The target was an alkyl sulfatase dimerization domain-containing protein from Dickeya dianthicola, possibly just one domain of it. The site was mostly helical, with a hydrophobic patch, several positively charged side chains and an adjoining polar loop.

Target sequence: MNWQKNPYLQEHYGSVAFTVRGIFAQQAGWFDGNATHMYPLTEKDRATRLLAMIGGKAEMLISARKSLTSGEYQWAAEQADYVLAVEPHNTAARKLKADALTVLGEQQANATARNYCLTTAQCLKNSP

Starting minibinder, 78 residues: PERLIREFERTMQQVSAEDREDFMDVYEQVMSLMRAFEKEMGAGNLKEAAFTAELLEDSFEQMRSEIAYAQQKYGLNN

This is the structural model for those sequences.
Amino acid sequence: MNWQKNPYLQEHYGSVAFTVRGIFAQQAGWFDGNATHMYPLTEKDRATRLLAMIGGKAEMLISARKSLTSGEYQWAAEQADYVLAVEPHNTAARKLKADALTVLGEQQANATARNYCLTTAQCLKNSP
Amino acid sequence: PERLIREFERTMQQVSAEDREDFMDVYEQVMSLMRAFEKEMGAGNLKEAAFTAELLEDSFEQMRSEIAYAQQKYGLNN
Repeated sequence: MNWQKNPYLQEHYGSVAFTVRGIFAQQAGWFDGNATHMYPLTEKDRATRLLAMIGGKAEMLISARKSLTSGEYQWAAEQADYVLAVEPHNTAARKLKADALTVLGEQQANATARNYCLTTAQCLKNSP
Repeated sequence: PERLIREFERTMQQVSAEDREDFMDVYEQVMSLMRAFEKEMGAGNLKEAAFTAELLEDSFEQMRSEIAYAQQKYGLNN
């Protein structure tokens, strides 16, 4: 089965899709079909631009907090990551991401993904 | 929080230029969140003010950590 060449199969195999996306982004040149994602900005460069567009770190943190409260846990975690990309020790962002990953981890049926999310959340709470 | 912010400002003046950049990042975040909080309270947006207050408490925790780091590294007593 050549599931790596078929995006539909990637979506039907949840844990496989998780693994394939990681490999694709890093190594194989496998691709979600969006040409924009072929040569993305670095995480720090992208985060810097997004932070400027929203009006700064405080505005991103406020938006992430609203997202967390409204149940948009993945989006809250991604917004926190934009802050952490420029300031890895930002206390508010680490707590927001930890809270989001705790909920996302509790929602995972796949034990490996669940444990990864929950372990990462614990590390964010325990370390600067 | 006024006393914490003043202590933070004094500490920031006593650290290296490199460390001061990190202090400025935290300082500007706190100032922006305080402005957002005051605006939300003045407009009666109490739910949003509560969100901002939680972010401020986390940011004040970071201020205290930065002060403690500087006191240990530079031998300061402020």

The binder's second and third helices lay across the target's Ala58, Leu61 and Ile62. The third also reached the target's Arg65, Lys95 and the loop carrying Glu87 and Asn90. All structures and binding changes here were computed by a model, not measured. Each candidate carried binder mutations made on the best design so far, called the reference, and was compared with it.

## Candidate 1: Gln29→Met and Asp58→Ala

Gln29, in the second helix, touched target Leu61 and hydrogen-bonded to Asn90. Asp58, in the third, met target Ala92 and formed a salt bridge with Lys95. With both replaced, predicted binding roughly matched the reference, which stayed in place.

Met29 lay against target Lys57, Ala58 and Leu61, and Ala58 of the binder against target Thr91 and Ala92. Binder Asp25 gained a salt bridge to target Lys57, while binder Gln62 traded its hydrogen bond with target Glu87 for one to the His89 backbone. Gains and losses may have cancelled.

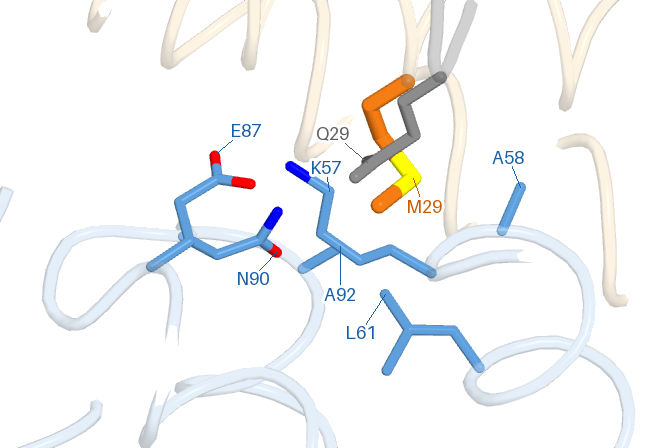
Gln29→Met near target Lys57, Leu61 and Asn90, with the old side chain gray, the new one orange and target residues blue. These views use one predicted model apiece and draw its polar contacts as dashes; the text counts only contacts that most of the models share.

## Candidate 2: Gln62→Asn

Gln62, in the third helix, hydrogen-bonded to target Glu87 and the Thr91 backbone while resting against Asn90 and Thr91. With asparagine there, predicted affinity diminished. The new side chain could not be placed reliably, but the same amide on a stalk one carbon shorter may have failed to reach both partners.

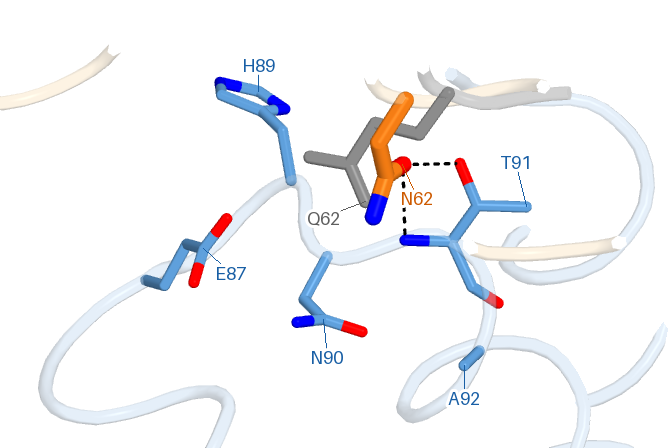
Gln62→Asn beside target Glu87, Asn90 and Thr91.

## Candidate 3: Gln29→His and Thr52→Ser

Histidine replaced the glutamine that met target Leu61 and Asn90, and serine replaced a third-helix threonine that grazed target Ile62. The model flagged the pair as probably looser than the reference. Its geometry was uncertain, and either the stiff ring or the lost methyl group could have been responsible.

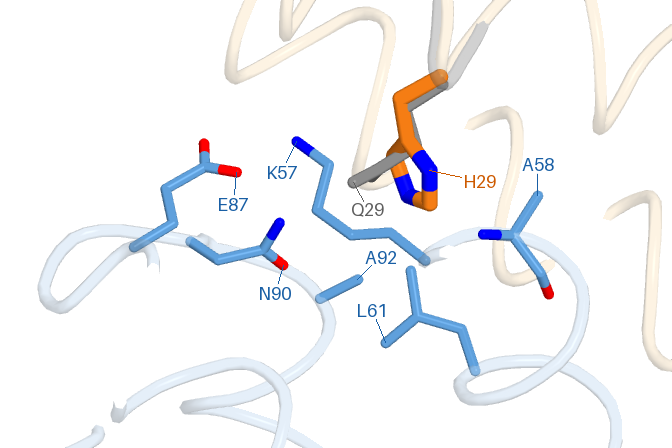
Gln29→His laid onto the reference pose, near target Leu61 and Asn90.

## Candidate 4: Leu55→Met

Leu55 extended from the third helix onto the target's hydrophobic Leu61 and Ile62. With methionine in its place, modelled engagement of the target waned. No dependable contacts emerged. Since both residues are hydrophobic, leucine's compact, branched shape probably mattered too.

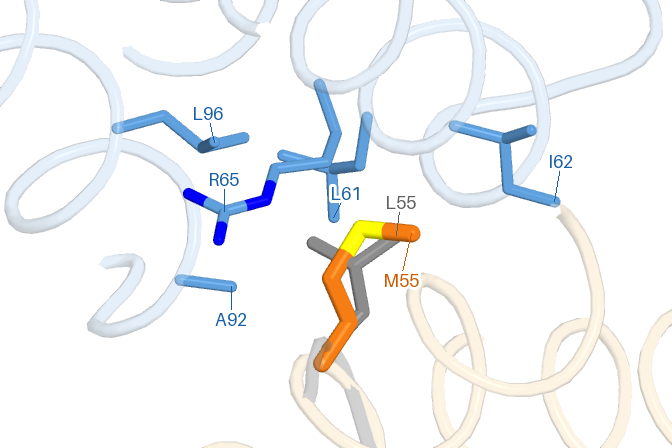
Leu55→Met among target Leu61, Ile62, Arg65 and Leu96.

## Candidate 5: Glu54→Trp and Asp58→Tyr

Two third-helix acids became aromatics: Glu54, which paired with target Arg65, and Asp58, which paired with target Lys95. The variant's predicted grip loosened. The model settled on no clear arrangement, though exchanging two salt bridges for bulky neutral rings plausibly suited this positive surface poorly.

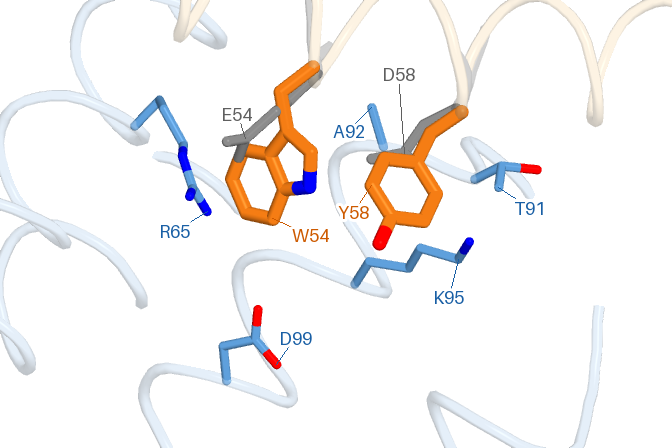
Glu54→Trp and Asp58→Tyr laid onto the reference pose, near target Arg65 and Lys95.

## Candidate 6: Phe51→Leu

Phe51, in the third helix, rested its ring on target Arg65 and Thr69. The change to leucine was expected to improve binding, and this candidate became the reference.

Leu51 kept the contact with target Arg65 but not Thr69, so the contacts alone did not explain the gain. A smaller, nonaromatic side chain may simply have been easier to accommodate.

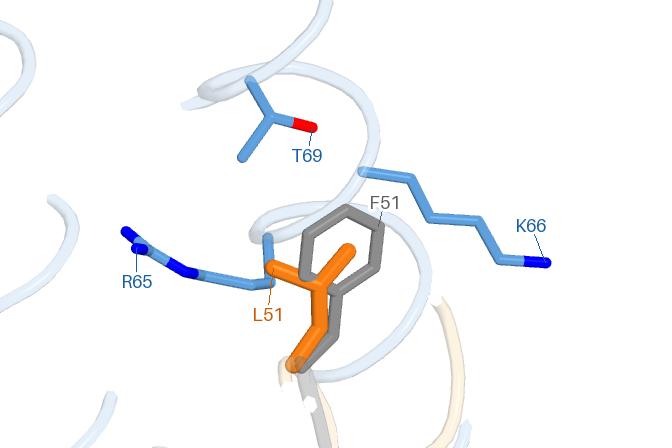
Phe51→Leu beside target Arg65, Lys66 and Thr69.

## Candidate 7: Glu61→Asp and Gln62→Ser

Both mutations shortened third-helix side chains. Glu61 touched target Thr91 and formed a salt bridge with Lys95, while Gln62 linked target Glu87 and Thr91. In predicted binding, the pair fell far below the reference. Neither new residue had a trustworthy placement. Lost reach was a likely cause, though the two effects could not be separated.

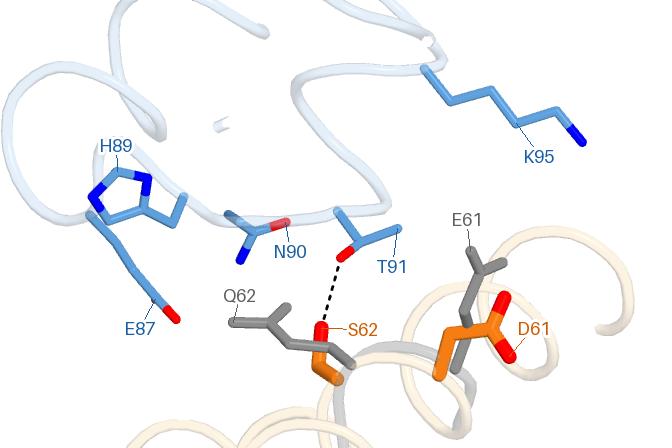
Glu61→Asp and Gln62→Ser near target Glu87, Thr91 and Lys95.

## Candidate 8: Leu55→Phe and Glu61→Leu

In the reference, Leu55 now nestled among target Leu61, Ile62, Arg65 and Leu96, and Glu61 paired with target Lys95. Computed affinity dropped sharply when both changed. The interface was left unresolved, but the ring may have crowded a snug space, and leucine could not supply the salt bridge.

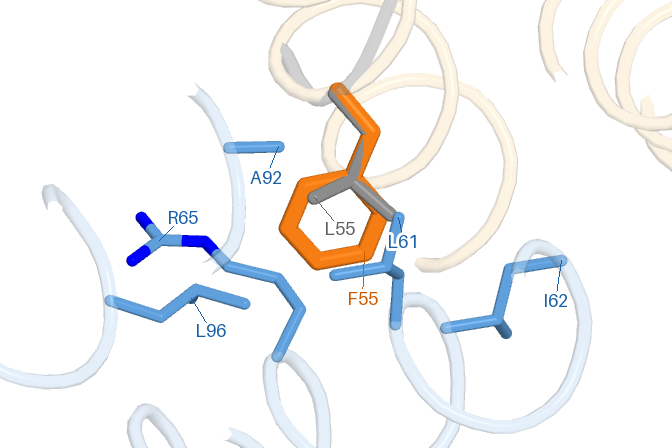
Leu55→Phe laid onto the reference pose, among target Leu61, Ile62 and Leu96.

## Candidate 9: Leu33→Phe

Leu33, in the second helix, sat against target Ala58 and Ile62. The phenylalanine variant was flagged as probably much looser than the reference. Although its contacts were unclear, so large a loss from one mutation suggested that the helices met too closely here to admit a ring.

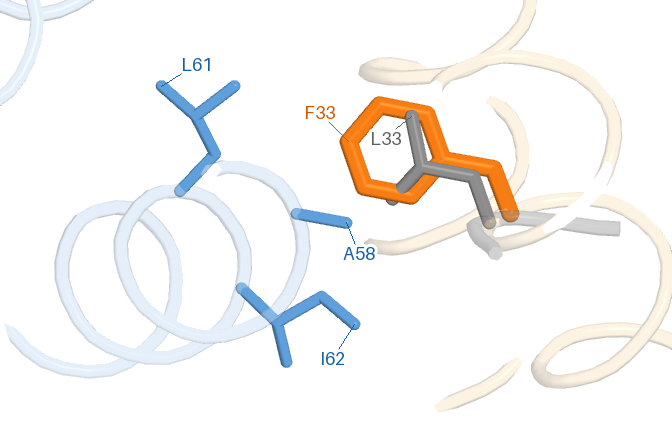
Leu33→Phe facing target Ala58, Leu61 and Ile62.

## Candidate 10: Phe23→Met and Val26→Thr

In the second helix, Phe23 had no consistent contact with the target, and Val26 only brushed target Lys57 and Glu87. Predicted engagement intensified, and both mutations joined Leu51 in the reference.

Met23 likewise made no lasting contact, and Thr26 just skimmed target Glu87. Elsewhere, binder Leu51 gained contact with target Lys66, while binder Glu66 came near the like-charged target Glu87. These contacts offered no clear explanation; a small shift in the binder's own helix packing was one possibility.

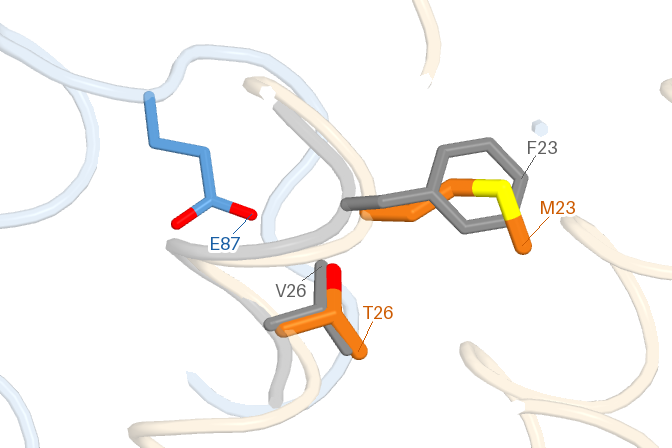
Phe23→Met and Val26→Thr with target Glu87.

## Candidate 11: Leu51→Glu

Leu51 lay along target Arg65 and Lys66, so glutamate brought an acid next to two basic residues. The modelled grip neither tightened nor loosened appreciably, and leucine stayed.

Glu51 touched target Arg65 and Thr69 and hydrogen-bonded to the latter, without forming a salt bridge. That bond may have offset the loss of hydrophobic surface.

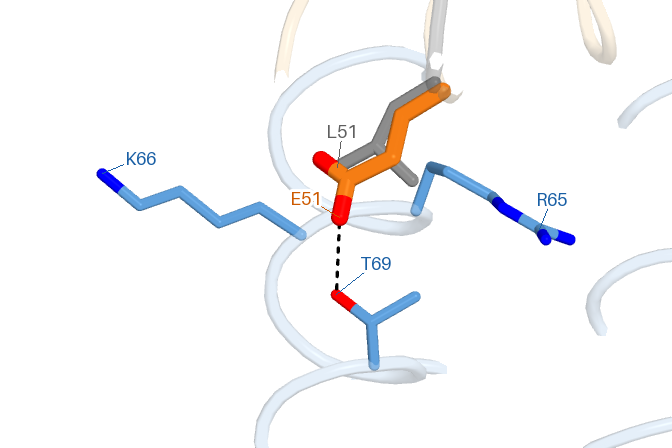
Leu51→Glu beside target Arg65, Lys66 and Thr69.

## Candidate 12: Glu54→Arg and Leu55→Tyr

Glu54 paired with target Arg65, and its neighbor Leu55 filled the space by target Leu61, Ile62, Arg65 and Leu96. The two mutations were expected to weaken binding greatly. No firm pose emerged, but repulsion between arginines and crowding by the tyrosine ring were both plausible.

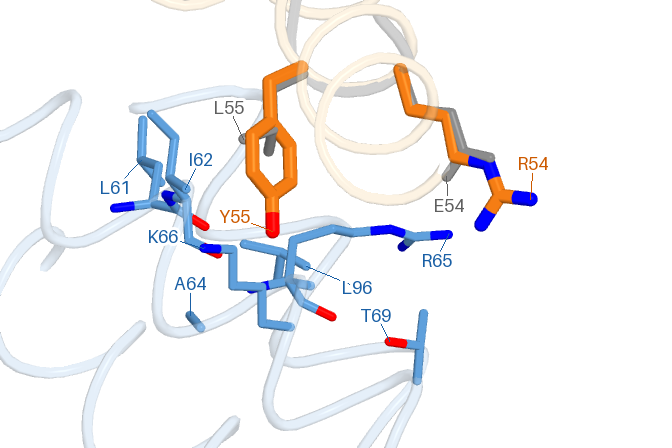
Glu54→Arg and Leu55→Tyr laid onto the reference pose, near target Leu61, Ile62 and Arg65.

## Candidate 13: Ser32→Trp and Gln62→Leu

Ser32, in the second helix, made only glancing contact with target Ala58, whereas Gln62 hydrogen-bonded to target Glu87 and Thr91. The candidate was predicted to underperform the reference by a wide margin, and its placement was uncertain. Leucine's side chain could not make those hydrogen bonds, and tryptophan's bulk may have added a clash.

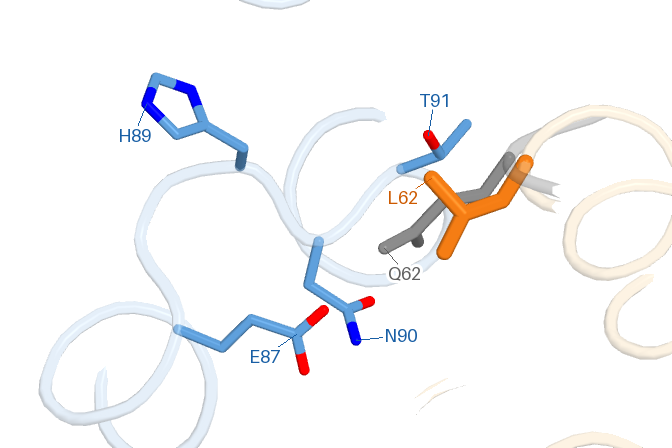
Gln62→Leu laid onto the reference pose, beside target Glu87 and Thr91.

## Candidate 14: Glu54→Arg and Glu61→Arg

These mutations reversed the charges that paired with target Arg65 and Lys95, respectively. Predicted affinity fell steeply. The model gave no reliable contacts, but the simplest reading was that two attractions had become repulsions.

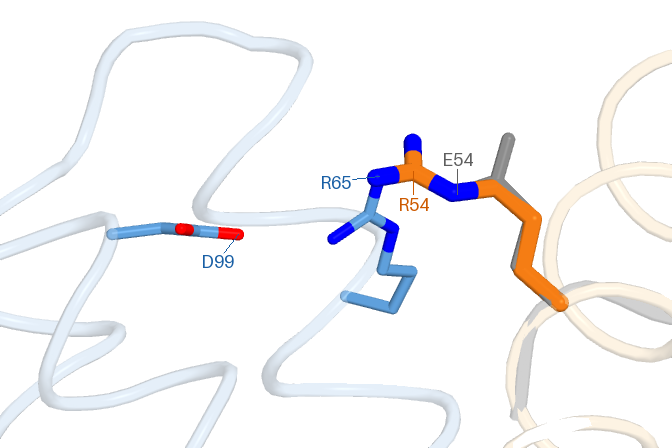
Glu54→Arg laid onto the reference pose, with target Arg65 and Asp99.

## Candidate 15: Leu33→Trp and Glu54→Tyr

Aromatics replaced the leucine against target Ala58 and Ile62 and the glutamate paired with target Arg65. The model marked this candidate as probably far looser, without a dependable pose. Tryptophan may have been too large at position 33, as phenylalanine seemed to be, though the missing salt bridge could also have contributed.

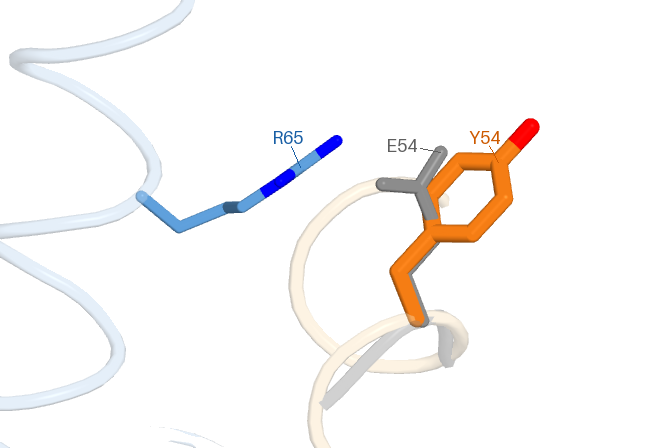
Glu54→Tyr laid onto the reference pose, beside target Arg65.

## Candidate 16: Glu48→Asp and Thr52→Ile

In the third helix, Glu48 scarcely reached target Lys66, and Thr52 only grazed target Ile62. Computed engagement strengthened, and both mutations were carried forward.

Asp48 formed a salt bridge with target Lys66, and Ile52 settled against target Ile62. The shorter acid may have positioned its charge better while isoleucine extended the hydrophobic contact, but neither was tested alone.

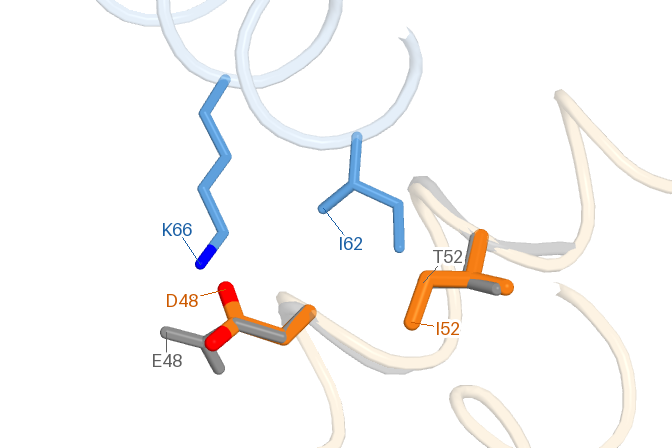
Glu48→Asp and Thr52→Ile facing target Lys66 and Ile62.

## Candidate 17: Gln62→Tyr

Gln62 still linked target Glu87 and the Thr91 backbone. With tyrosine there, the predicted grip loosened greatly. The new contacts could not be established. Tyrosine can form hydrogen bonds, but a hydroxyl on a long, rigid ring probably could not reproduce the amide's geometry.

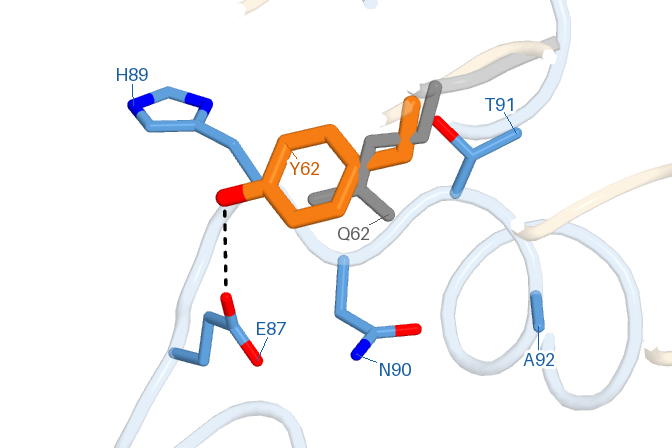
Gln62→Tyr near target Glu87, Asn90 and Thr91.

## Candidate 18: Met24→Gln and Asp25→Ser

In the second helix, Met24 had no regular target partner, and Asp25 made a backbone hydrogen bond with target Lys57. The mutations were expected to leave binding about as it was, and were not kept.

Gln24 found no partner either. Ser25 retained the backbone bond and added another hydrogen bond to target Lys57, while binder Glu61 regained contact with target Thr91. Those additions may only have balanced the loss of a negative charge near the lysine.

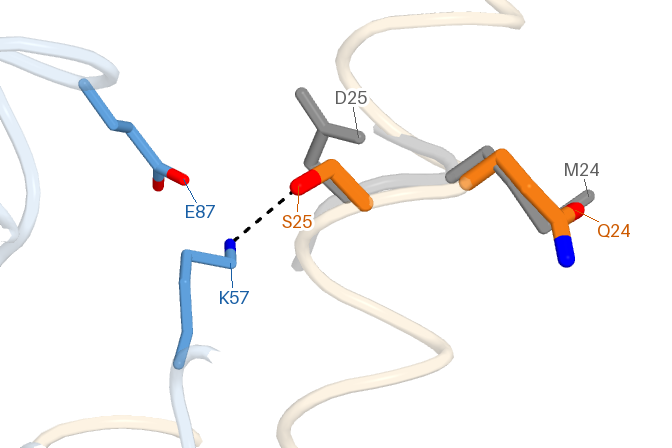
Met24→Gln and Asp25→Ser with target Lys57 and Glu87.

## The resulting design

The best design overall was candidate 16, which combined Phe23→Met, Val26→Thr, Glu48→Asp, Phe51→Leu and Thr52→Ile. It was predicted to bind far better than the starting design, and its interface was modelled with confidence.

Final sequence: PERLIREFERTMQQVSAEDREDMMDTYEQVMSLMRAFEKEMGAGNLKDAALIAELLEDSFEQMRSEIAYAQQKYGLNN

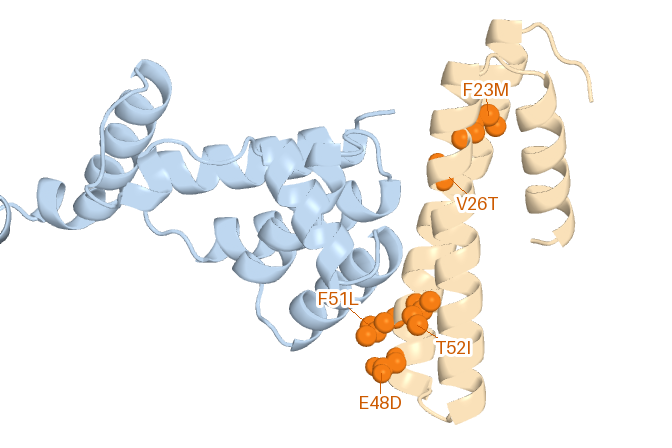
The final complex, with the target pale blue, the binder pale orange and side chains that differ from the start as orange spheres.

The predictions favored an aliphatic center, with binder Leu33, Ile52 and Leu55 covering target Ala58, Leu61 and Ile62. Beside it, position 51 did better with leucine than phenylalanine and accepted glutamate about equally. The clearest polar preference was for binder Gln62, whose amide reached target Glu87 and Thr91. Binder Gln29 added hydrogen bonds to target Lys57 and Asn90.

Around that center, the favored design set binder Asp48 against target Lys66, Glu54 against target Arg65, and Asp58 and Glu61 against target Lys95. These acids changed only alongside other mutations, so their individual worth remained uncertain, and Asp58 could give way to alanine when Met29 came with it. Met23 and Thr26 helped as a pair despite almost no target contact.

Overall, the predictions favored keeping both central leucines, glutamine at 62 and acids facing the target's basic residues. They argued against aromatic rings at 33 or 55, even methionine at 55, and arginines facing the target's positive charges.